Shaping a minibinder against a Sel1 repeat protein

The starting design is a 74-residue minibinder that lays two helices against its target, a Sel1 repeat family protein from Saccharophagus degradans.

Target sequence: MYSIGLGYGFAGKHNLEKAYYILAAAEEVPAAYLALGNIYRESDMDQAIAWYVRFANTKSEGYGYGAYMLSGIYQKLEQPEKASYWLSVCIESSMGADCVK

Starting binder: QDFSSSSYSSSQLSRLKKLFDSEIERMASIAARLAAKGKMSESSIKRFAALLVFAGKLDEAAEEAEEEEEEEEN

Modelled complex:
Amino acid sequence: MYSIGLGYGFAGKHNLEKAYYILAAAEEVPAAYLALGNIYRESDMDQAIAWYVRFANTKSEGYGYGAYMLSGIYQKLEQPEKASYWLSVCIESSMGADCVK
Amino acid sequence: QDFSSSSYSSSQLSRLKKLFDSEIERMASIAARLAAKGKMSESSIKRFAALLVFAGKLDEAAEEAEEEEEEEEN
Repeated sequence: MYSIGLGYGFAGKHNLEKAYYILAAAEEVPAAYLALGNIYRESDMDQAIAWYVRFANTKSEGYGYGAYMLSGIYQKLEQPEKASYWLSVCIESSMGADCVK
Repeated sequence: QDFSSSSYSSSQLSRLKKLFDSEIERMASIAARLAAKGKMSESSIKRFAALLVFAGKLDEAAEEAEEEEEEEEN
């Protein structure tokens, strides 16, 4: 289901792309959590946060990028304590110093 | 199962696509909230997946009909 979503994304069919990521997330595919965070960031920040938190909590490959996005979001929301927390999660990941940009 | 282009006009396919796109968006909103809470049932997953397969076939048929009309115009 996740790979089908990627295919529709490349085809520019973003309604189907999003829907297949939702199905992949229902099957607990971590890459779908990140993809949904990216999609909802443009339209529903509360949902984007929830998906990025779910992704970061998997500790799966690339989870630090979810924490990186959360740190940036909370900086924009002027919530520096949450931003610092998620920045520390990013720094502890394989991203390391790349988290500070 | 396949949307034979000879069975449906381009305008019928376009109208059908708009209705299905609206239904998909509505169900996606509900499904996203349920999936985020781990509450989406297996039967709901299967129903939504079947809808998406149908929508993908409809979308392909609509694109083919539009391409044929553009070629016939010039």

On the binder's first helix, Asp21 hydrogen bonds to target Asn15, Glu25 forms a salt bridge with target Lys18, and Ala32, Ala35 and Ala36 lie against target Ile22, Ala26 and Trp51. Met40, in the connecting loop, also meets target Ala26. On the second helix, Phe48 and Leu52 cover target Ala19, Tyr20 and Leu23, while Asp59 and Glu63 pair with target Lys13.

All structures and verdicts on binding here are computed, and none has been tested by experiment. Mutations are always in the binder, and each variant is made from and compared with the current lead, the best design so far.

Leu52, on the second helix, rests on target Ala19, Tyr20 and Leu23. What does L52F do? The modelled interaction gets weaker, and the variant has no reliable placement on the target. Phenylalanine is also hydrophobic, but its rigid ring is probably too bulky for this spot.

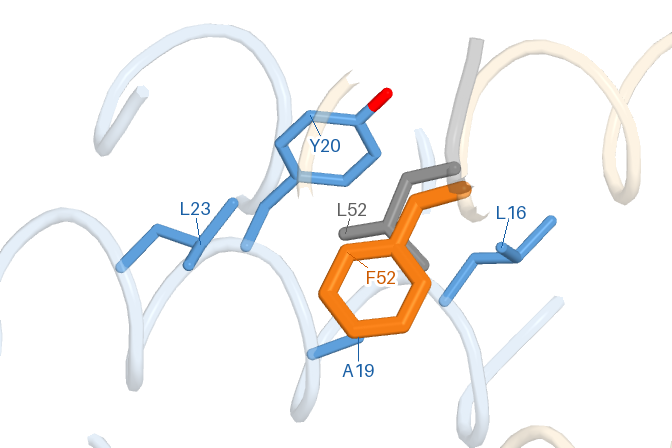
L52F beside target Leu16, Ala19, Tyr20 and Leu23, with the old side chain gray, the new one orange and the target's residues blue. Dashes in these pictures mark polar contacts in a single prediction; the discussion ignores those that don't recur across predictions.

How does D21L+L52Y+G56R fare, given that Asp21 hydrogen bonds to target Asn15, Leu52 sits in its hydrophobic patch and Gly56 grazes target Tyr8 and Leu16? It is a far poorer predicted binder, with no trustworthy pose. Losing a hydrogen bond or crowding the second helix could each be responsible.

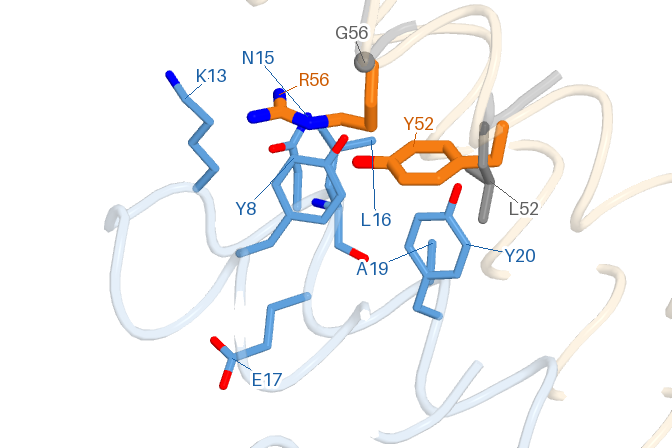
L52Y and G56R overlaid on the earlier pose, near target Tyr8, Leu16, Ala19 and Tyr20.

Val53 only brushes target Tyr20, while Asp59 forms a salt bridge with target Lys13. What follows from lengthening both in V53L+D59E? Predicted binding weakens, and the pose becomes uncertain. Glutamate keeps the charge but may place it less well, though the pair cannot be separated here.

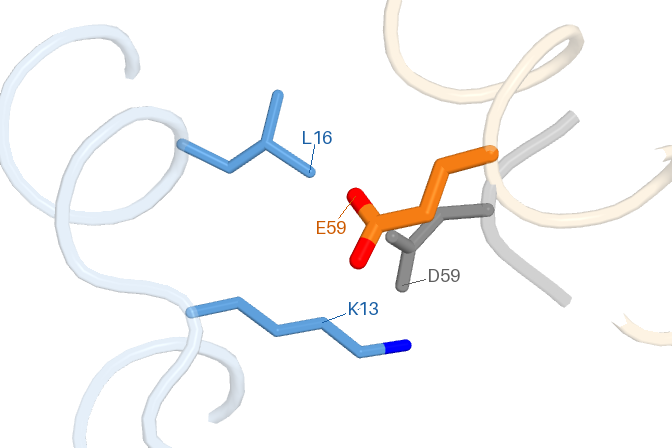
D59E with target Lys13 and Leu16.

Ser29, on the first helix, has no steady contact with the target. What comes of S29E? This is a better predicted binder and becomes the current lead. Glu29 forms a salt bridge with target Lys18 and a hydrogen bond to target Tyr40, apparently reaching partners too distant for serine.

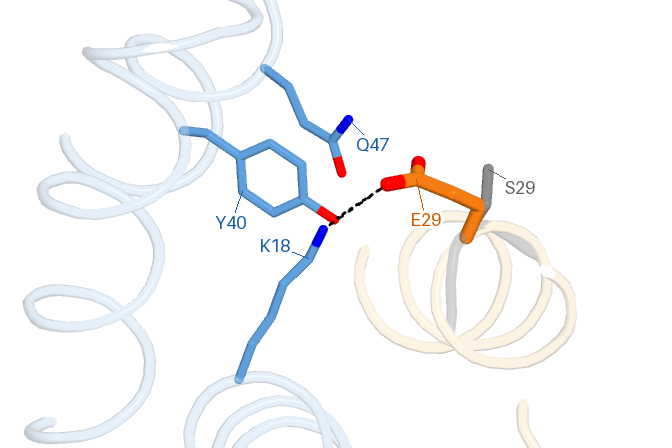
S29E with target Lys18, Tyr40 and Gln47.

Lys37 and Val53 lightly touch target Arg54 and Tyr20 respectively, and Asp59 lies against target Lys13. Where does K37S+V53S+D59R leave the design? The modelled interaction is much weaker, with no dependable pose. Arginine beside a lysine suggests charge repulsion, but either serine could contribute.

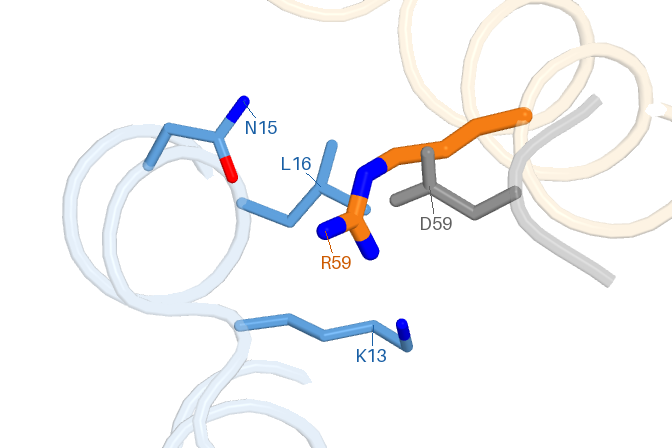
D59R overlaid on the earlier pose, near target Lys13, Asn15 and Leu16.

What happens with A32S+D59N, which replaces an alanine resting on target Ile22 and the aspartate beside target Lys13? The modelled interaction strengthens, and both mutations enter the current lead. Ser32 keeps the Ile22 contact and hydrogen bonds to target Tyr40, Gln47 and Trp51. Glu29 now also packs against target Tyr40 and bonds to Gln47, although it lies near the like charge of Asp44. Asn59 only skims target Lys13 and Leu16. The small hydroxyl amid polar partners is the likelier cause, but neither mutation is tested alone.

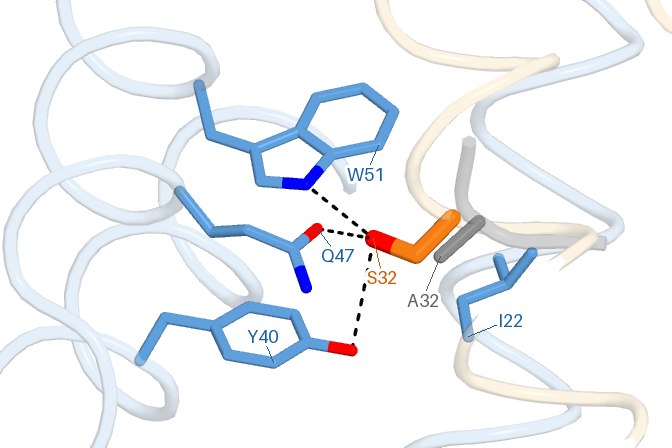
A32S with target Ile22, Tyr40, Gln47 and Trp51.

Lys37, late in the first helix, makes glancing contact with target Arg54. What is the effect of removing its charge with K37Q? Predicted binding is about the same, so the lead stands. Gln37 is just as loosely engaged, suggesting that this charge matters little.

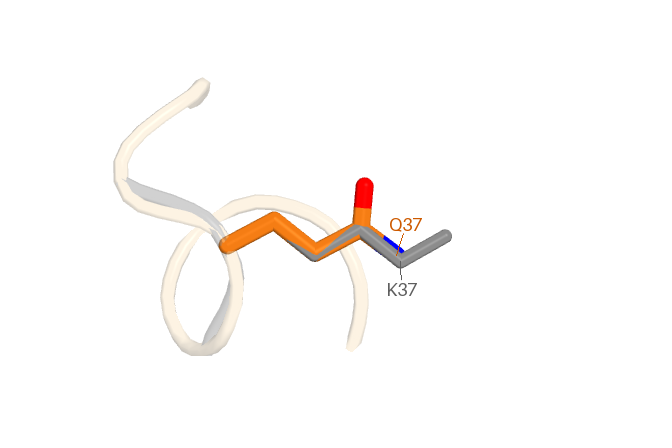
K37Q, with no target residue close enough to be drawn.

Leu52 still lies on target Ala19, Tyr20 and Leu23. How does L52Y do by itself? It makes a far poorer predicted binder that lacks a reliable pose. As with phenylalanine, the ring probably does not fit, and its hydroxyl may add the cost of burying a polar group. This mutation could alone account for the result of D21L+L52Y+G56R.

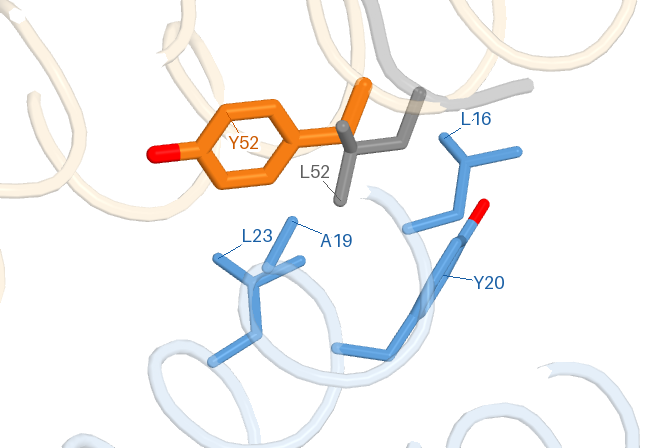
L52Y with target Leu16, Ala19, Tyr20 and Leu23.

Ala35 nestles against target Ala26 and Trp51, with a backbone hydrogen bond to target Arg54. What does A35N bring? The modelled interaction weakens sharply. Asn35 keeps those contacts, reaches target Ala25 and bonds to the backbone of target Ile22, while the binder's Met40 loses target Ala26. A larger, polar group seems to cost more in this tight, nonpolar spot than its hydrogen bond returns.

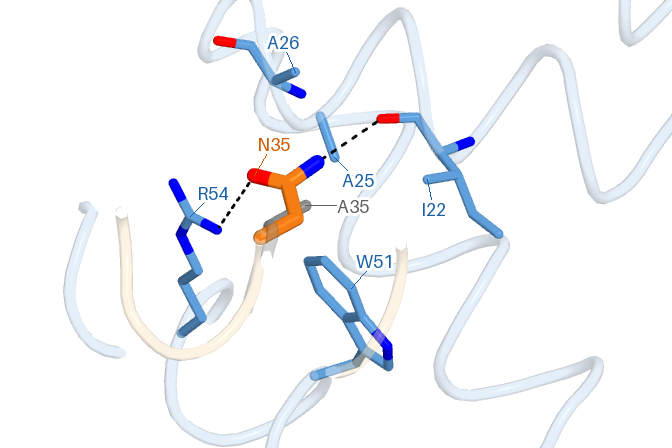
A35N with target Ile22, Ala25, Ala26, Trp51 and Arg54.

Glu29 engages target Lys18, Tyr40 and Gln47, close to Asp44. How does the shorter acid of E29D compare? It gives a poorer predicted binder. Asp29 loses the salt bridge and hydrogen bonds, merely grazing target Tyr40 and Gln47. The position appears to need reach as well as charge.

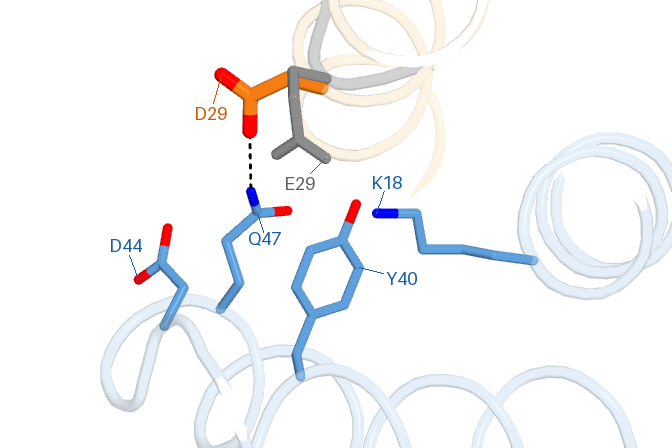
E29D with target Lys18, Tyr40, Asp44 and Gln47.

Arg33 forms a salt bridge with target Asp44 and leans on target Gln47, and Ala35 sits against target Ala26 and Trp51. What results from R33H+A35V? Predicted binding falls. His33 keeps Gln47 but loses the salt bridge, and Val35 adds contact with target Ala25. Glu29 also lets go of target Tyr40, and Ser32 loses its bond to target Trp51. The missing charge, the added bulk or both may unsettle this polar network.

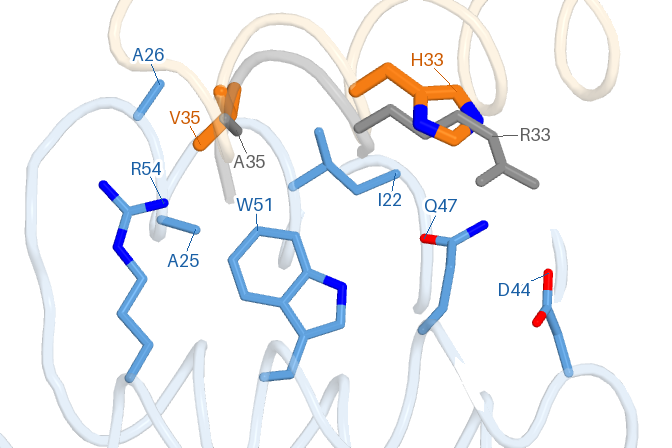
R33H and A35V with target Ala25, Ala26, Asp44, Gln47 and Trp51.

Glu25 pairs with target Lys18, Ala36 rests on target Trp51 with its backbone bonded to Arg54, and Gly38 in the loop brushes that same arginine. How does E25W+A36F+G38Q turn out? The variant is a much poorer predicted binder and cannot be placed with confidence. All three side chains grow, so crowding is plausible, but no single mutation can be blamed.

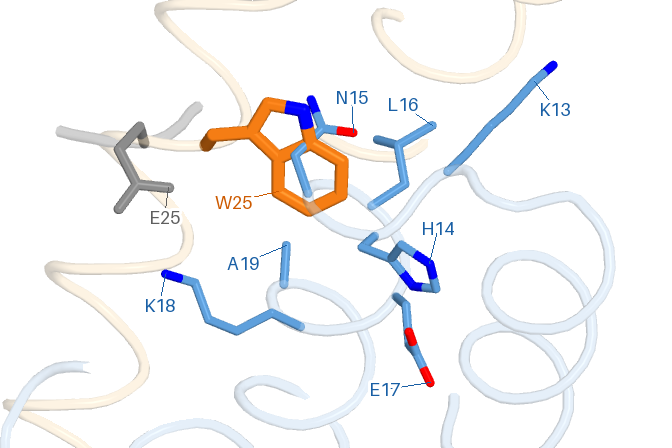
E25W overlaid on the earlier pose, near target Asn15, Lys18 and Ala19.

What does L52I do, swapping the leucine on target Ala19, Tyr20 and Leu23 for its isomer? The modelled interaction gets weaker. Ile52 touches the same residues. The binder's Phe48 gains target Ile22 and its Ala49 gains target Leu23, while Ala35 and Met40 both leave target Ala26. Side-chain shape may subtly alter how the binder sits.

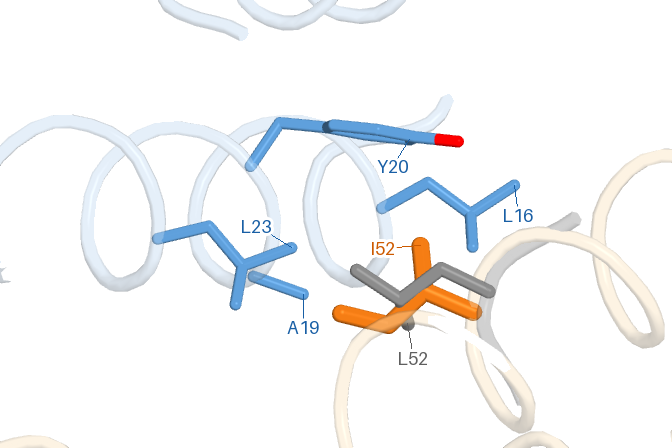
L52I with target Leu16, Ala19, Tyr20 and Leu23.

And what of L52V, a smaller side chain in place of that same leucine? Predicted binding is essentially unchanged, and Leu52 stays. Val52 shows the same contacts, gains and losses as isoleucine, so these do not explain the different outcomes. The site seems to tolerate a smaller side chain more readily than a larger one.

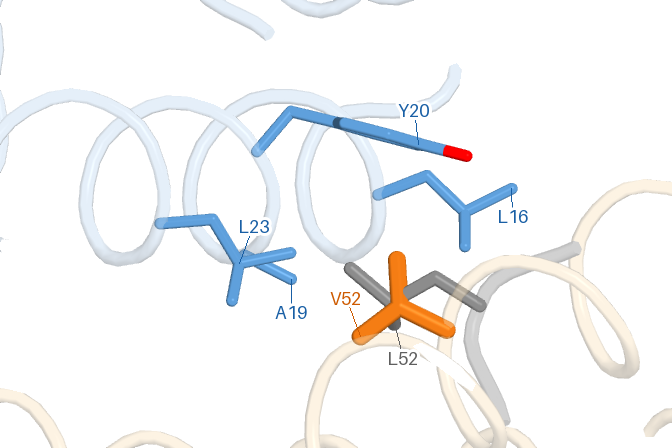
L52V with target Leu16, Ala19, Tyr20 and Leu23.

Lys17, on the first helix, makes no lasting contact with the target. How does K17F fare? It yields a better predicted binder, the new current lead. Phe17 lies against target Lys13 and Leu16, and the binder's Asp21 and Ile24 settle onto target Asn15. Glu25 loses its salt bridge, and Ala35 and Met40 lose target Ala26. Covering the leucine and the lysine's hydrocarbon stem, while removing a nearby positive charge, probably outweighs those losses.

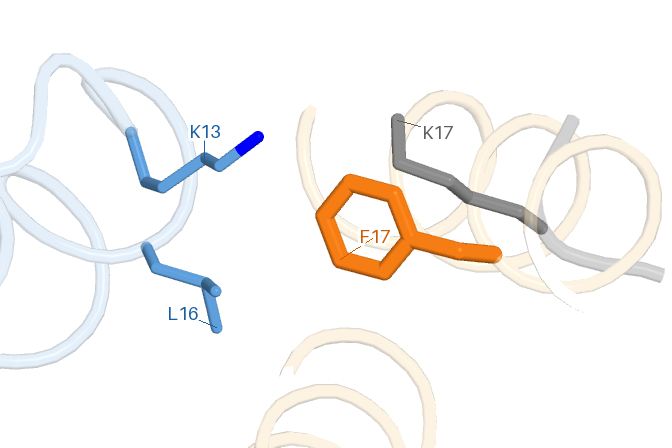
K17F with target Lys13 and Leu16.

Ile24 now rests on target Asn15. What follows from trimming it with I24V? The modelled interaction holds about level, and the mutation is not kept. Val24 touches target Asn15 and Leu16, and Phe48 gains target Ile22, while Asp21 loses a backbone hydrogen bond to target Asn15. These small shifts may cancel.

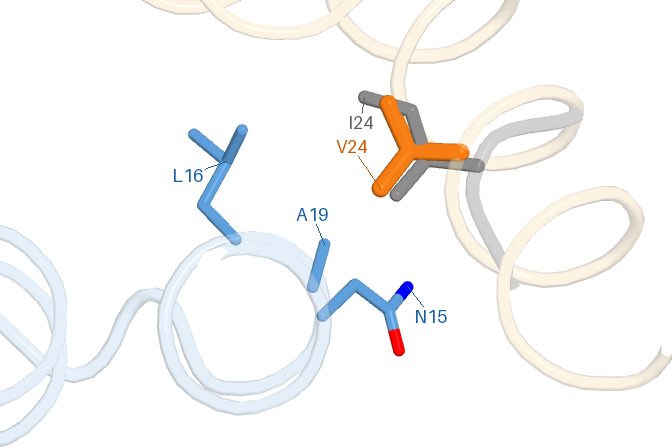
I24V with target Asn15, Leu16 and Ala19.

Gly56, on the second helix, scarcely touches target Tyr8. What does G56W produce? A far poorer predicted binder results, with no credible pose. Glycine's faint contact need not mean spare room: the helix may pass too close to the target for a large side chain, which would also fit the earlier variant containing G56R.

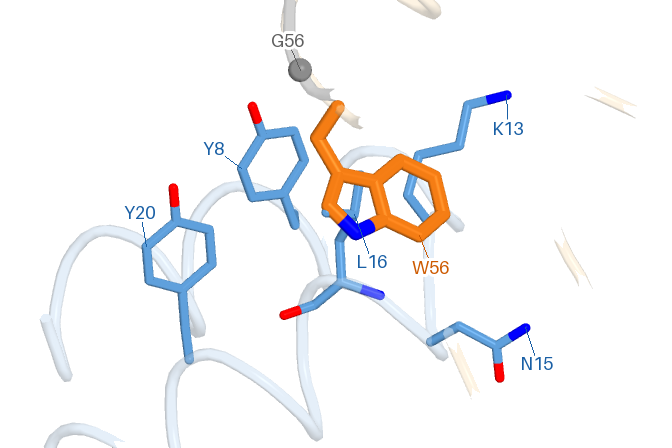
G56W overlaid on the earlier pose, near target Tyr8, Lys13, Leu16 and Tyr20.

Ala28 brushes target Lys18, Ile22 and Tyr40, Ile45 rests on target Ala26, and Ala49 grazes target Met1 and Leu23. What is the result of A28S+I45R+A49K? The modelled interaction gets stronger, and all three pass into the current lead. Arg45 spans target Leu23 and Ala26, Lys49 lies on target Met1 and Leu23, and Ile24 gains target Leu16, while Ser28 remains in light contact. The long hydrocarbon stems may cover nonpolar surface while leaving their charges in water, though the credit cannot be divided.

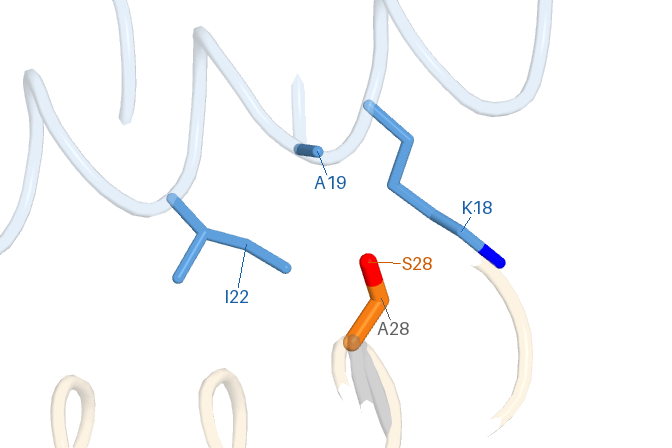
A28S with target Lys18, Ala19 and Ile22.

Val53 still just brushes target Tyr20. How does V53L do alone? Predicted binding hardly moves, so the lead is retained. Leu53 is equally peripheral. This points toward D59E as the trouble in V53L+D59E, although the surrounding design has since changed.

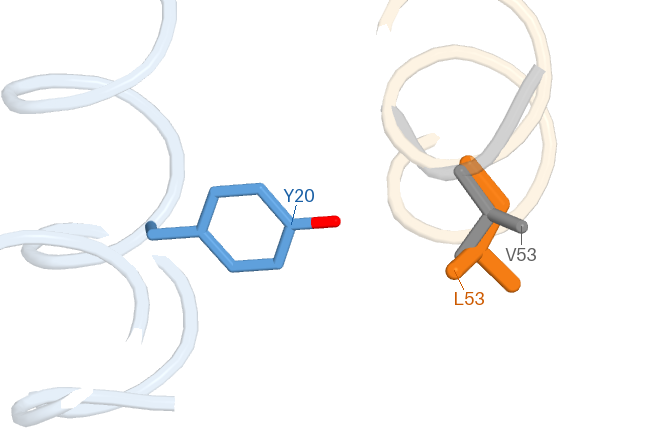
V53L with target Tyr20.

The best design overall carries K17F+A28S+S29E+A32S+I45R+A49K+D59N. It is a far better predicted binder than the start, with a confidently modelled interface.

Final binder: QDFSSSSYSSSQLSRLFKLFDSEIERMSEIASRLAAKGKMSESSRKRFKALLVFAGKLNEAAEEAEEEEEEEEN

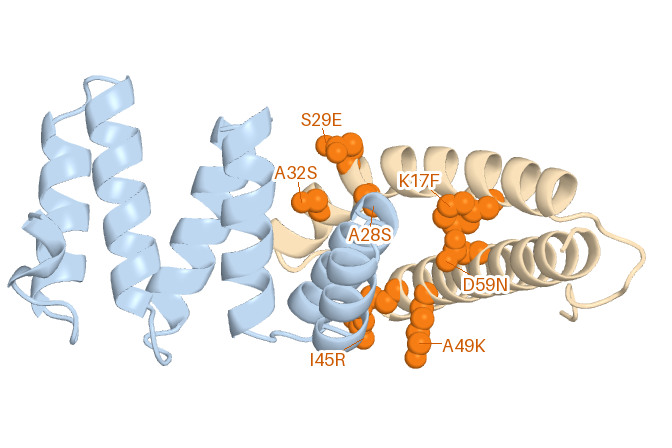
The whole final complex, with the target pale blue, the binder pale orange and side chains that differ from the start shown as orange spheres.

The predictions favor a binder that covers the target's nonpolar stretch from Leu16 to Ala26 without crowding it. On the binder, Phe48 and Leu52 form the center, with leucine or valine at 52 preferred to isoleucine and aromatic rings. Phe17 extends the cover to target Lys13 and Leu16, Asp21 and Ile24 hold target Asn15, and the long side chains of Arg45 and Lys49 lie over target Leu23.

They also favor a polar network along the first helix: a glutamate at 29 long enough to reach target Lys18 and Gln47, a serine at 32 bonding to target Tyr40, Gln47 and Trp51, and an arginine at 33 facing target Asp44. Asn59 hydrogen bonds to target Lys13 in the final model, so a negative charge there appears optional.

Positions 24, 37 and 53 tolerate the conservative changes tried. The things to avoid are a shortened acid at 29, rings at 52 and added bulk at Ala35 or Gly56. On the less certain evidence of combined mutations, the predictions also favor keeping Ala36 small and keeping long, charged side chains away from position 59.